Scientist: The target is a LytTr DNA-binding domain-containing protein from Paenibacillus: MLSVTTSQDGGKIEDIHIENIFYMAWEGTIDRSIIYSTEGTYYLPGPVKYWLNAINNMGYKFLHVDRATIINTENVVSVNSIYKEAYFESEITKRSVRCEIVNHRYKSFMEELTVMNPRVVLT

The starting antibody Fv, numbered sequentially along each chain, is: VH: QVQLVQSGAEVKKPGASVKVSCKASGYTFTDDYIHWVRQAPGQGLEWVGWIRIGDGDTFYAQKFRGRVTMTRDTSISTAYMELSRLRSDDTAVYYCARLGPEITSLAFEYWGRGTLVTVSS VL: QAVLTQPPSVSGAPGQRVTISCTGSSSNSRRFYGVHWYQQLPGTAPKLLIYGNNKRPSGVPDRFSGSKSGTSASLAITGLQAEDEADYYCQSHVIGEPYLVFGGGTQLTVL

In silico complex, binder last:
Amino acid sequence: MLSVTTSQDGGKIEDIHIENIFYMAWEGTIDRSIIYSTEGTYYLPGPVKYWLNAINNMGYKFLHVDRATIINTENVVSVNSIYKEAYFESEITKRSVRCEIVNHRYKSFMEELTVMNPRVVLT
Amino acid sequence: QVQLVQSGAEVKKPGASVKVSCKASGYTFTDDYIHWVRQAPGQGLEWVGWIRIGDGDTFYAQKFRGRVTMTRDTSISTAYMELSRLRSDDTAVYYCARLGPEITSLAFEYWGRGTLVTVSS
Amino acid sequence: QAVLTQPPSVSGAPGQRVTISCTGSSSNSRRFYGVHWYQQLPGTAPKLLIYGNNKRPSGVPDRFSGSKSGTSASLAITGLQAEDEADYYCQSHVIGEPYLVFGGGTQLTVL
């Protein structure tokens, strides 16, 4: 469980399951890390590097896709090698949730991802 | 209705550069990719590369690296492909193309009409 | 580098069935993700006929069909019509590789 807020200005405090998180991204214009999950969008103070350490110390397997974004490797279903994008469902459309992997991290990210989640489909 | 409108035909000399434009309408330009595909007279289709419109990131086929530059201007919904140090074998129709709804399939559902670039001395 | 091979030409009479093959190099044939097919009428841009091996976009007649079996993909055209005279291209990519590949094209002649 992770305690998060429902808006960038606080809103309500809610508890969410970490396993339902797709990815988290730091947004400097609002000074928040944004959580994208199966249940919606939530907010945390502080950068994703801090949260990566906290979450992984609880036994989860999150990785950086760039300086400001971390992905829950256990929820990745597939990665498209042409665009270097990770997806969280099997039927992918332009409206599907996706997380970009920065070009210079792509090779090392894929090496770690396939160890952490050997079920990921490469396309 | 999705449309990709390309700039007109160009005639260039060897060693020059050309910049082809592709104006998009009927969809959210910044949420997508534009690919470039060329076709020499009487020849097949050849993929040149792509640009991701949102952040301007690019990927070029190895044959064109160092000579091609893809850019965009989001204020006028236009993508550009510039090819430098032109040779006579760069004579081709240059198409811009956009994916259909199943992005990971990488199928091109929408095509511009093409821009003929002729390189002759 | 991966290659998609098509016959240079095929022909058929009106009403007949024709097929066009698209074969990857032997080492990559099973690794091609999905095969797409385009029709190119003279003087026009390519038009998507089939994507993901066998799916038709809206507006494409069901007499066009695609399949993939083992090392090869195929476009089938039944009830051949004069307006089907065109060039046909397959396109795909090898799983894990960052570039797209077109076949060399097939010229269909309607006799």

Colleague: All structures and binding outcomes here are predictions, with no measurements behind them.

Scientist: Heavy-chain P101, in CDR-H3, has no assignable contacts because the starting design lacks a reliable pose. Does P101D compromise recognition of the target?

Colleague: No, predicted recognition improves greatly, and this mutant becomes the parent sequence. The aspartate only brushes target I92, T93 and K94, so contacts explain little. Removing proline may free the loop to adopt a shape that fits.

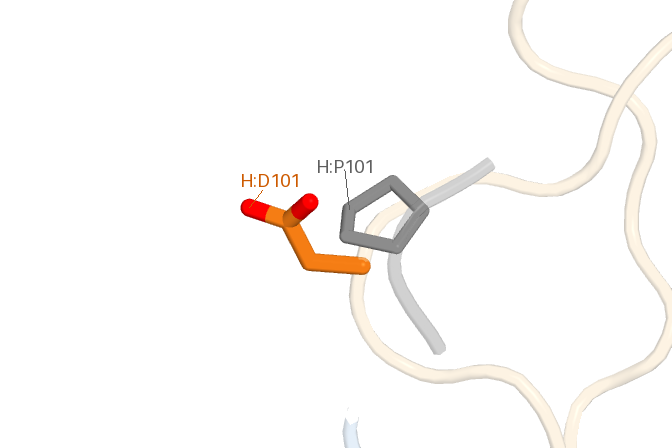
Heavy-chain P101D, with the old side chain gray and the new one orange; target residues, blue in close-ups, are too distant to appear. Throughout, dashed lines are the polar contacts of just the one model drawn; some don't hold up in repeat predictions, and the text doesn't count them.

Scientist: Heavy-chain Y33, in CDR-H1, rests against target Y83 and E85 and hydrogen-bonds to E85 and R98. Does Y33W gain or lose affinity?

Colleague: It loses a great deal of predicted affinity. Tryptophan keeps the packing but makes neither hydrogen bond, suggesting that an aromatic ring needs tyrosine's hydroxyl to suit this charged patch.

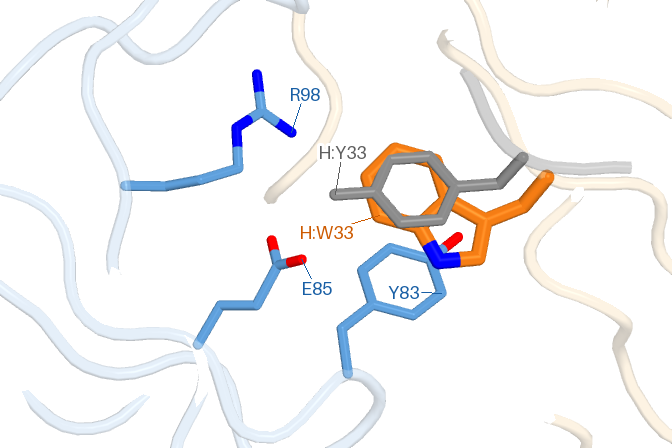
Heavy-chain Y33W with target Y83, E85 and R98.

Scientist: Heavy-chain L99, in CDR-H3, lies against target Y83, and its backbone hydrogen-bonds to target K94. Is binding preserved in L99T?

Colleague: Preserved and greatly improved in the prediction, so L99T joins the parent sequence. Threonine scarcely reaches target Y83. Heavy-chain T104 gains contact with target N80, while light-chain G96 loses a backbone hydrogen bond to target T123. Those changes don't explain the gain; perhaps a smaller residue lets the loop settle better.

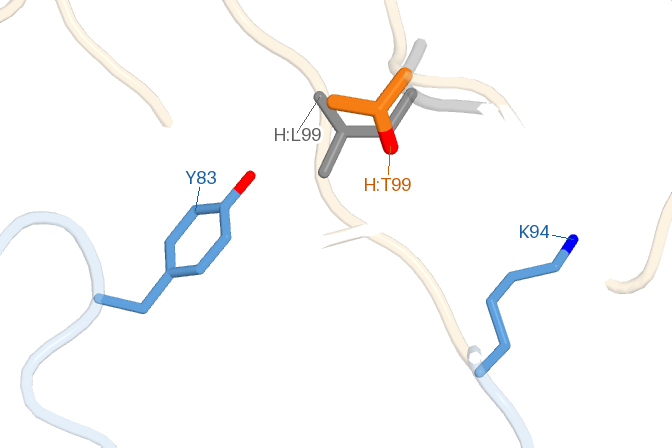
Heavy-chain L99T with target Y83 and K94.

Scientist: Heavy-chain R52, in CDR-H2, forms salt bridges with target E85 and E100. Is R52N a favourable change?

Colleague: No, it is predicted to be unfavourable. Asparagine hydrogen-bonds to target E100, but both salt bridges go, and heavy-chain D57 now sits near that same glutamate. This acidic patch probably needs a positive partner.

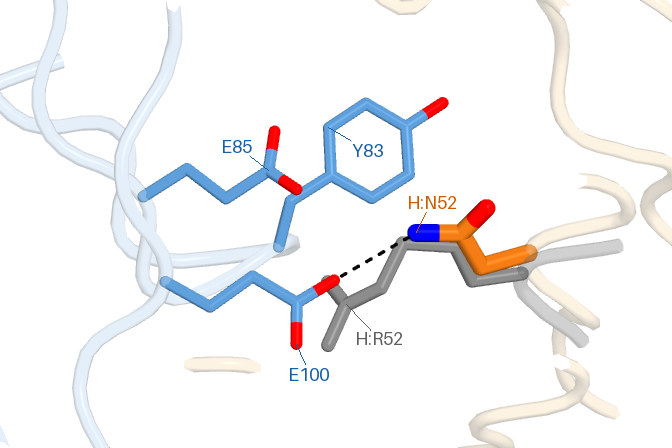
Heavy-chain R52N with target Y83, E85 and E100.

Scientist: Is heavy-chain R52Y, replacing the same salt-bridging arginine, likely to strengthen binding?

Colleague: No, it is expected to weaken it sharply. Tyrosine merely grazes target R98, and heavy-chain D57 again approaches target E100. It lacks both arginine's charge and the hydrogen bond asparagine makes, which may explain the larger loss.

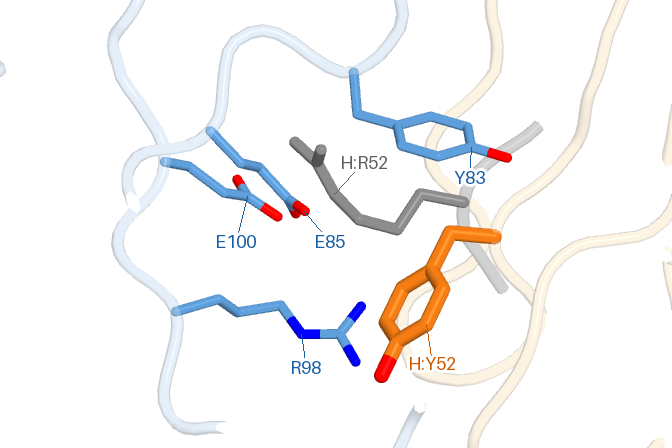
Heavy-chain R52Y with target Y83, E85, R98 and E100.

Scientist: Heavy-chain T104, in CDR-H3, contacts target N80, Y87 and I92, while light-chain L100, in CDR-L3, meets target I82. Does T104A/L100V give the target a stronger partner than the parent sequence?

Colleague: No, a weaker one, as modelled. Alanine hardly reaches target N80, and valine hardly reaches I82. Heavy-chain T99 gains hydrogen bonds to target K94, but these apparently cannot offset the lost packing. Neither substitution can be blamed alone.

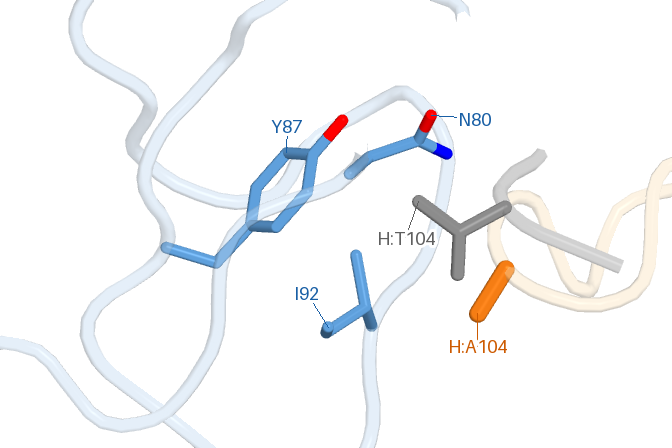
Heavy-chain T104A with target N80, Y87 and I92.

Scientist: Heavy-chain D55, in CDR-H2, sits near the like charge of target E100, and heavy-chain L106, in CDR-H3, covers target I82 and Y83. Does D55S/L106I compromise recognition?

Colleague: No, predicted recognition improves, and both substitutions enter the parent sequence. Serine only skims target E100, while isoleucine keeps both packing partners. Heavy-chain R52 gains packing against target E85, though heavy-chain T104 loses target I92. Reduced repulsion may help, but heavy-chain D57 now nears target E100, and the substitutions' effects cannot be separated.

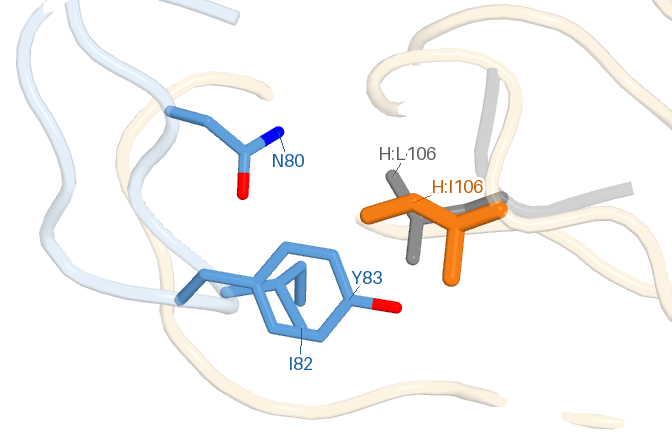
Heavy-chain L106I with target N80, I82 and Y83.

Scientist: Heavy-chain Y33 still contacts target Y83 and hydrogen-bonds to E85 and R98. Does Y33M gain or lose affinity against this parent sequence?

Colleague: It loses predicted affinity. Methionine retains only the packing against target Y83, and CDR-H3 loses backbone hydrogen bonds to target K94. As with tryptophan, hydrophobic contact seems unable to replace the hydroxyl's bonds.

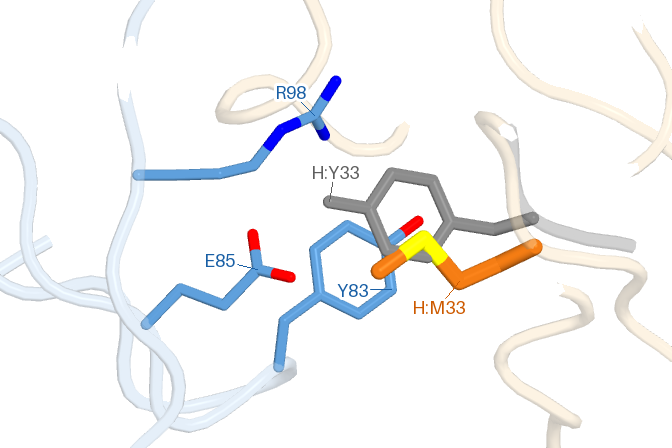
Heavy-chain Y33M with target Y83, E85 and R98.

Scientist: Heavy-chain D32, in CDR-H1, forms a salt bridge with target K94. Light-chain P98, in CDR-L3, lightly touches target S81, I82 and K84. Is binding preserved in D32Q/P98R?

Colleague: No, predicted binding is greatly reduced, and the pose shifts. Glutamine loses the salt bridge. Arginine hydrogen-bonds to target N103 and the backbone of S81 and I82, but brings positive charge beside target K84. Poorer charge matching plausibly outweighs the added bonds, though this pair alone cannot apportion the loss.

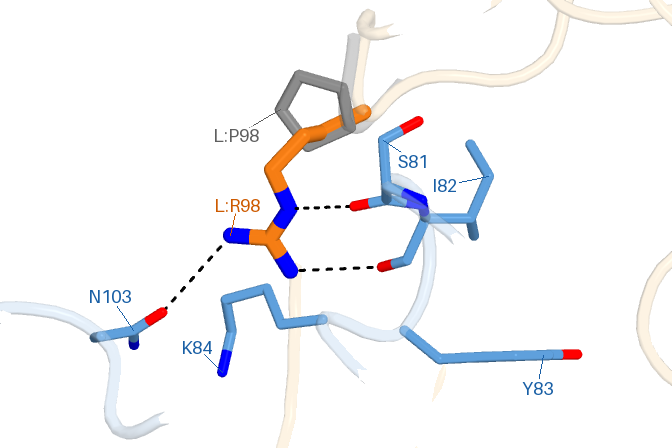
Light-chain P98R with target S81, I82, Y83, K84 and N103.

Scientist: Heavy-chain I103, in CDR-H3, nestles among target Y83, Y87, I92, T93, K94 and R98. The backbone of light-chain G96, in CDR-L3, hydrogen-bonds to target S81 and T123. Is I103W/G96L favourable?

Colleague: No, it is computed to be highly unfavourable. Tryptophan keeps only target I92, T93 and K94 and loses a backbone hydrogen bond to I92. Leucine reaches target L122 and retains the T123 bond, but loses the one to S81. Either site, or both, may be poorly suited to extra bulk.

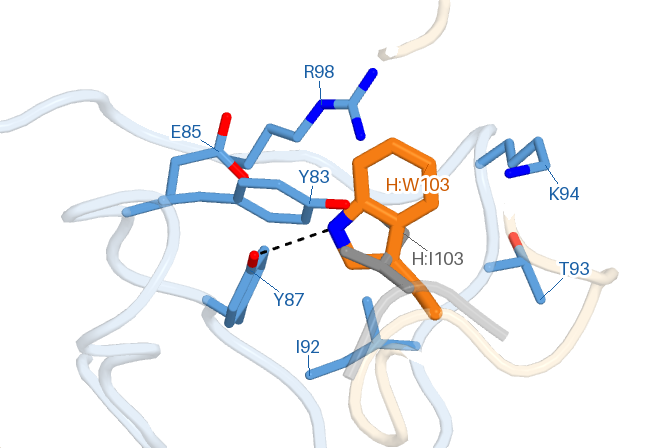
Heavy-chain I103W with target Y83, Y87, I92, T93, K94 and R98.

Scientist: Is heavy-chain I103R, changing only that closely surrounded isoleucine, likely to strengthen binding?

Colleague: No, the prediction is weaker binding. Arginine keeps the backbone bond to target I92 and much of the packing, but loses target Y83 and T93 and sits near the positive target R98. A compact, uncharged side chain seems to fit better.

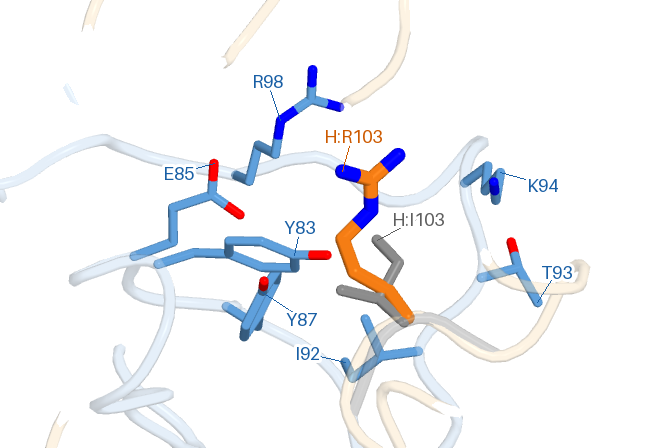
Heavy-chain I103R with target Y83, Y87, I92, T93, K94 and R98.

Scientist: Heavy-chain T104 now leans on target Y87. Does T104Y make a stronger partner?

Colleague: No, a weaker one is predicted. Tyrosine hydrogen-bonds to target S78 and the S90 backbone and contacts I92 and T123. However, it leaves target Y87, and heavy-chain I103 loses its backbone bond to target I92 and its packing against R98. The large ring may gain its contacts by displacing its neighbour.

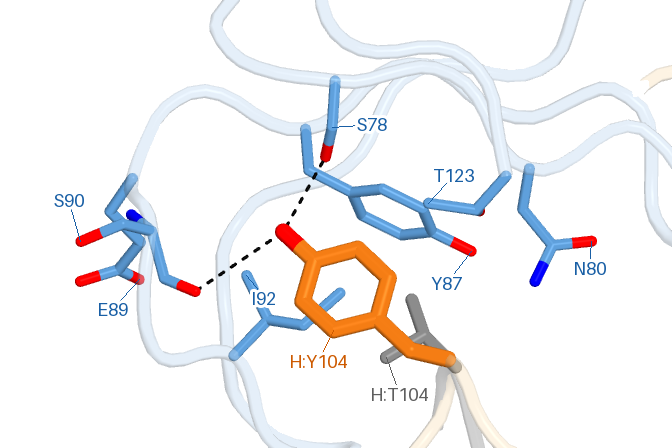
Heavy-chain T104Y with target S78, Y87, S90, I92 and T123.

Scientist: Light-chain L100 sits against target I82. Does L100Y compromise recognition?

Colleague: Yes, modelled recognition is severely compromised. Tyrosine still meets target I82, but heavy-chain R52, D101 and I103 lose packing against target E85, T93 and R98, respectively. The local contact doesn't explain the loss; the ring may unsettle the heavy-chain loops.

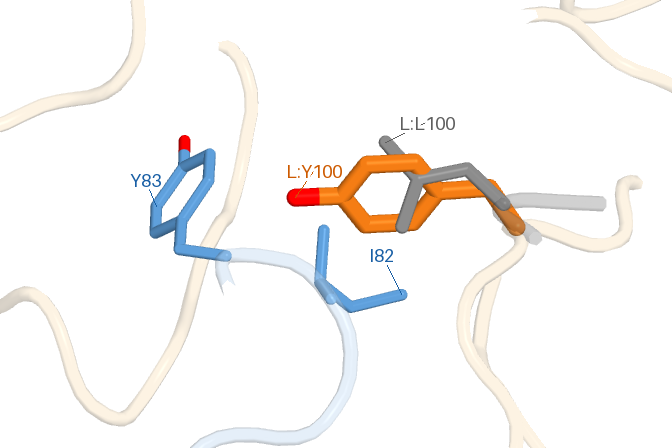
Light-chain L100Y with target I82 and Y83.

Scientist: Heavy-chain D32 pairs its charge with target K94. Does D32N gain or lose affinity?

Colleague: It loses computed affinity. Asparagine makes no lasting target contact, and heavy-chain T99 and G100 also lose their hydrogen bonds to target K94. Since the size hardly changes, the negative charge probably holds that lysine in place.

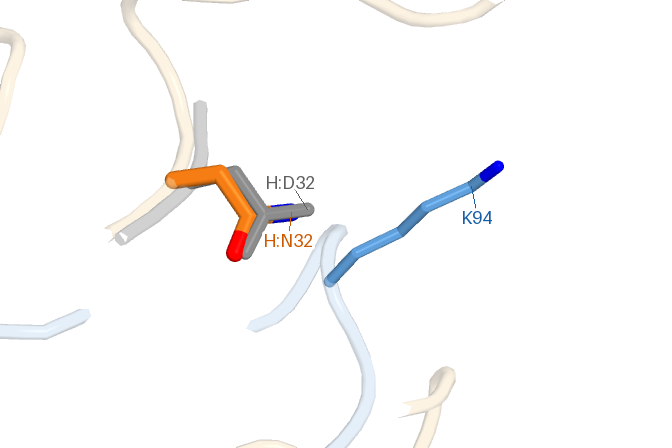
Heavy-chain D32N with target K94.

Scientist: Is binding preserved when heavy-chain D32Q alone replaces that salt-bridging aspartate?

Colleague: No, predicted binding is reduced. Glutamine only brushes target K94, and heavy-chain T99 loses its bonds to that lysine, again pointing to the charge. The loss is smaller than with D32Q/P98R, suggesting that light-chain P98R adds harm in that pair.

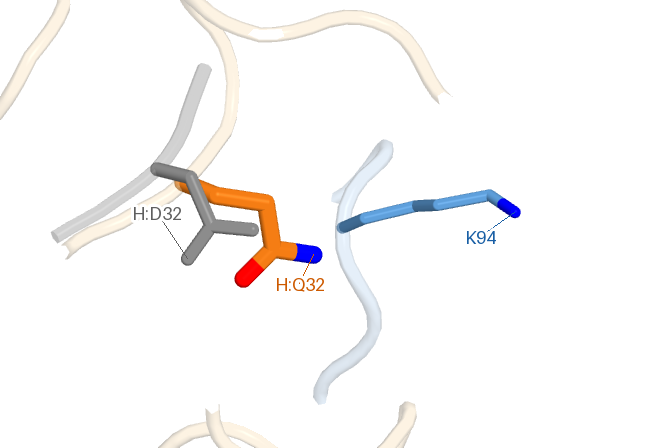
Heavy-chain D32Q with target K94.

Scientist: Heavy-chain I106 contacts target I82 and Y83, and light-chain H93, in CDR-L3, contacts target I82 and T123. Is I106Q/H93P a favourable change?

Colleague: No, it is predicted to be strongly unfavourable. No reliable pose emerges, so there are no new contacts to interpret. Glutamine may suit the hydrophobic patch poorly, and proline may distort CDR-L3, but neither effect is isolated.

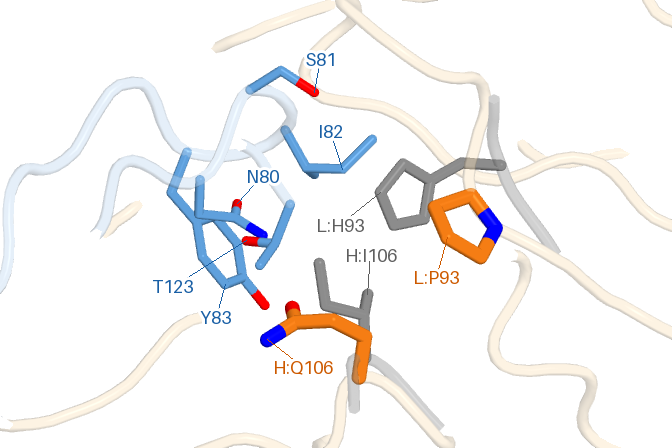
Heavy-chain I106Q and light-chain H93P laid onto the parent sequence's pose, with target N80, S81, I82, Y83 and T123.

Scientist: Which design is best overall?

Colleague: The heavy-chain D55S/L99T/P101D/L106I mutant, which has a confidently modelled interface and is predicted to bind far better than the start: VH: QVQLVQSGAEVKKPGASVKVSCKASGYTFTDDYIHWVRQAPGQGLEWVGWIRIGSGDTFYAQKFRGRVTMTRDTSISTAYMELSRLRSDDTAVYYCARTGDEITSIAFEYWGRGTLVTVSS VL: QAVLTQPPSVSGAPGQRVTISCTGSSSNSRRFYGVHWYQQLPGTAPKLLIYGNNKRPSGVPDRFSGSKSGTSASLAITGLQAEDEADYYCQSHVIGEPYLVFGGGTQLTVL

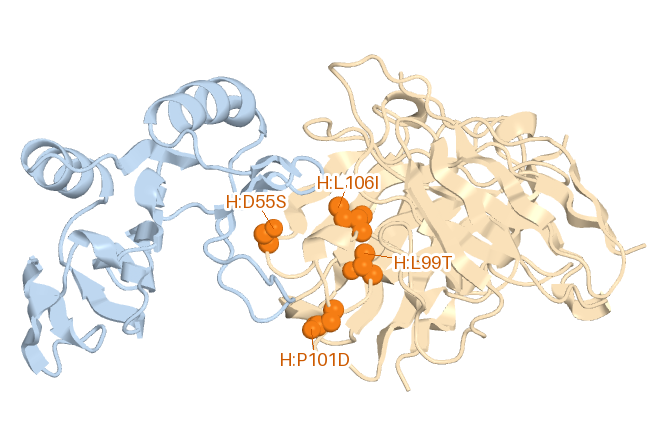
The whole final complex, with the target pale blue, the binder pale orange and side chains that differ from the start as orange spheres.

Scientist: What does this target want from a binder?

Colleague: The predictions favour matched charges around a closely fitted hydrophobic centre. On the heavy chain, that means aspartate at 32 for target K94, arginine at 52 for target E85 and E100, and tyrosine at 33 to hydrogen-bond with target E85 and R98. Medium-sized aliphatic side chains suit the centre: heavy-chain I103 among target Y83, Y87 and I92, with heavy-chain I106 and light-chain L100 around target I82.

The largest predicted gains come from aspartate in place of proline at heavy-chain 101 and threonine at 99, possibly through loop shape. Heavy-chain S55 and I106 are favoured as a pair, and threonine remains preferred at heavy-chain 104. The predictions argue against removing the salt bridges, placing positive charge beside target K84 or R98, and putting large rings at heavy-chain 103 or 104 or light-chain 100, even where they add contacts.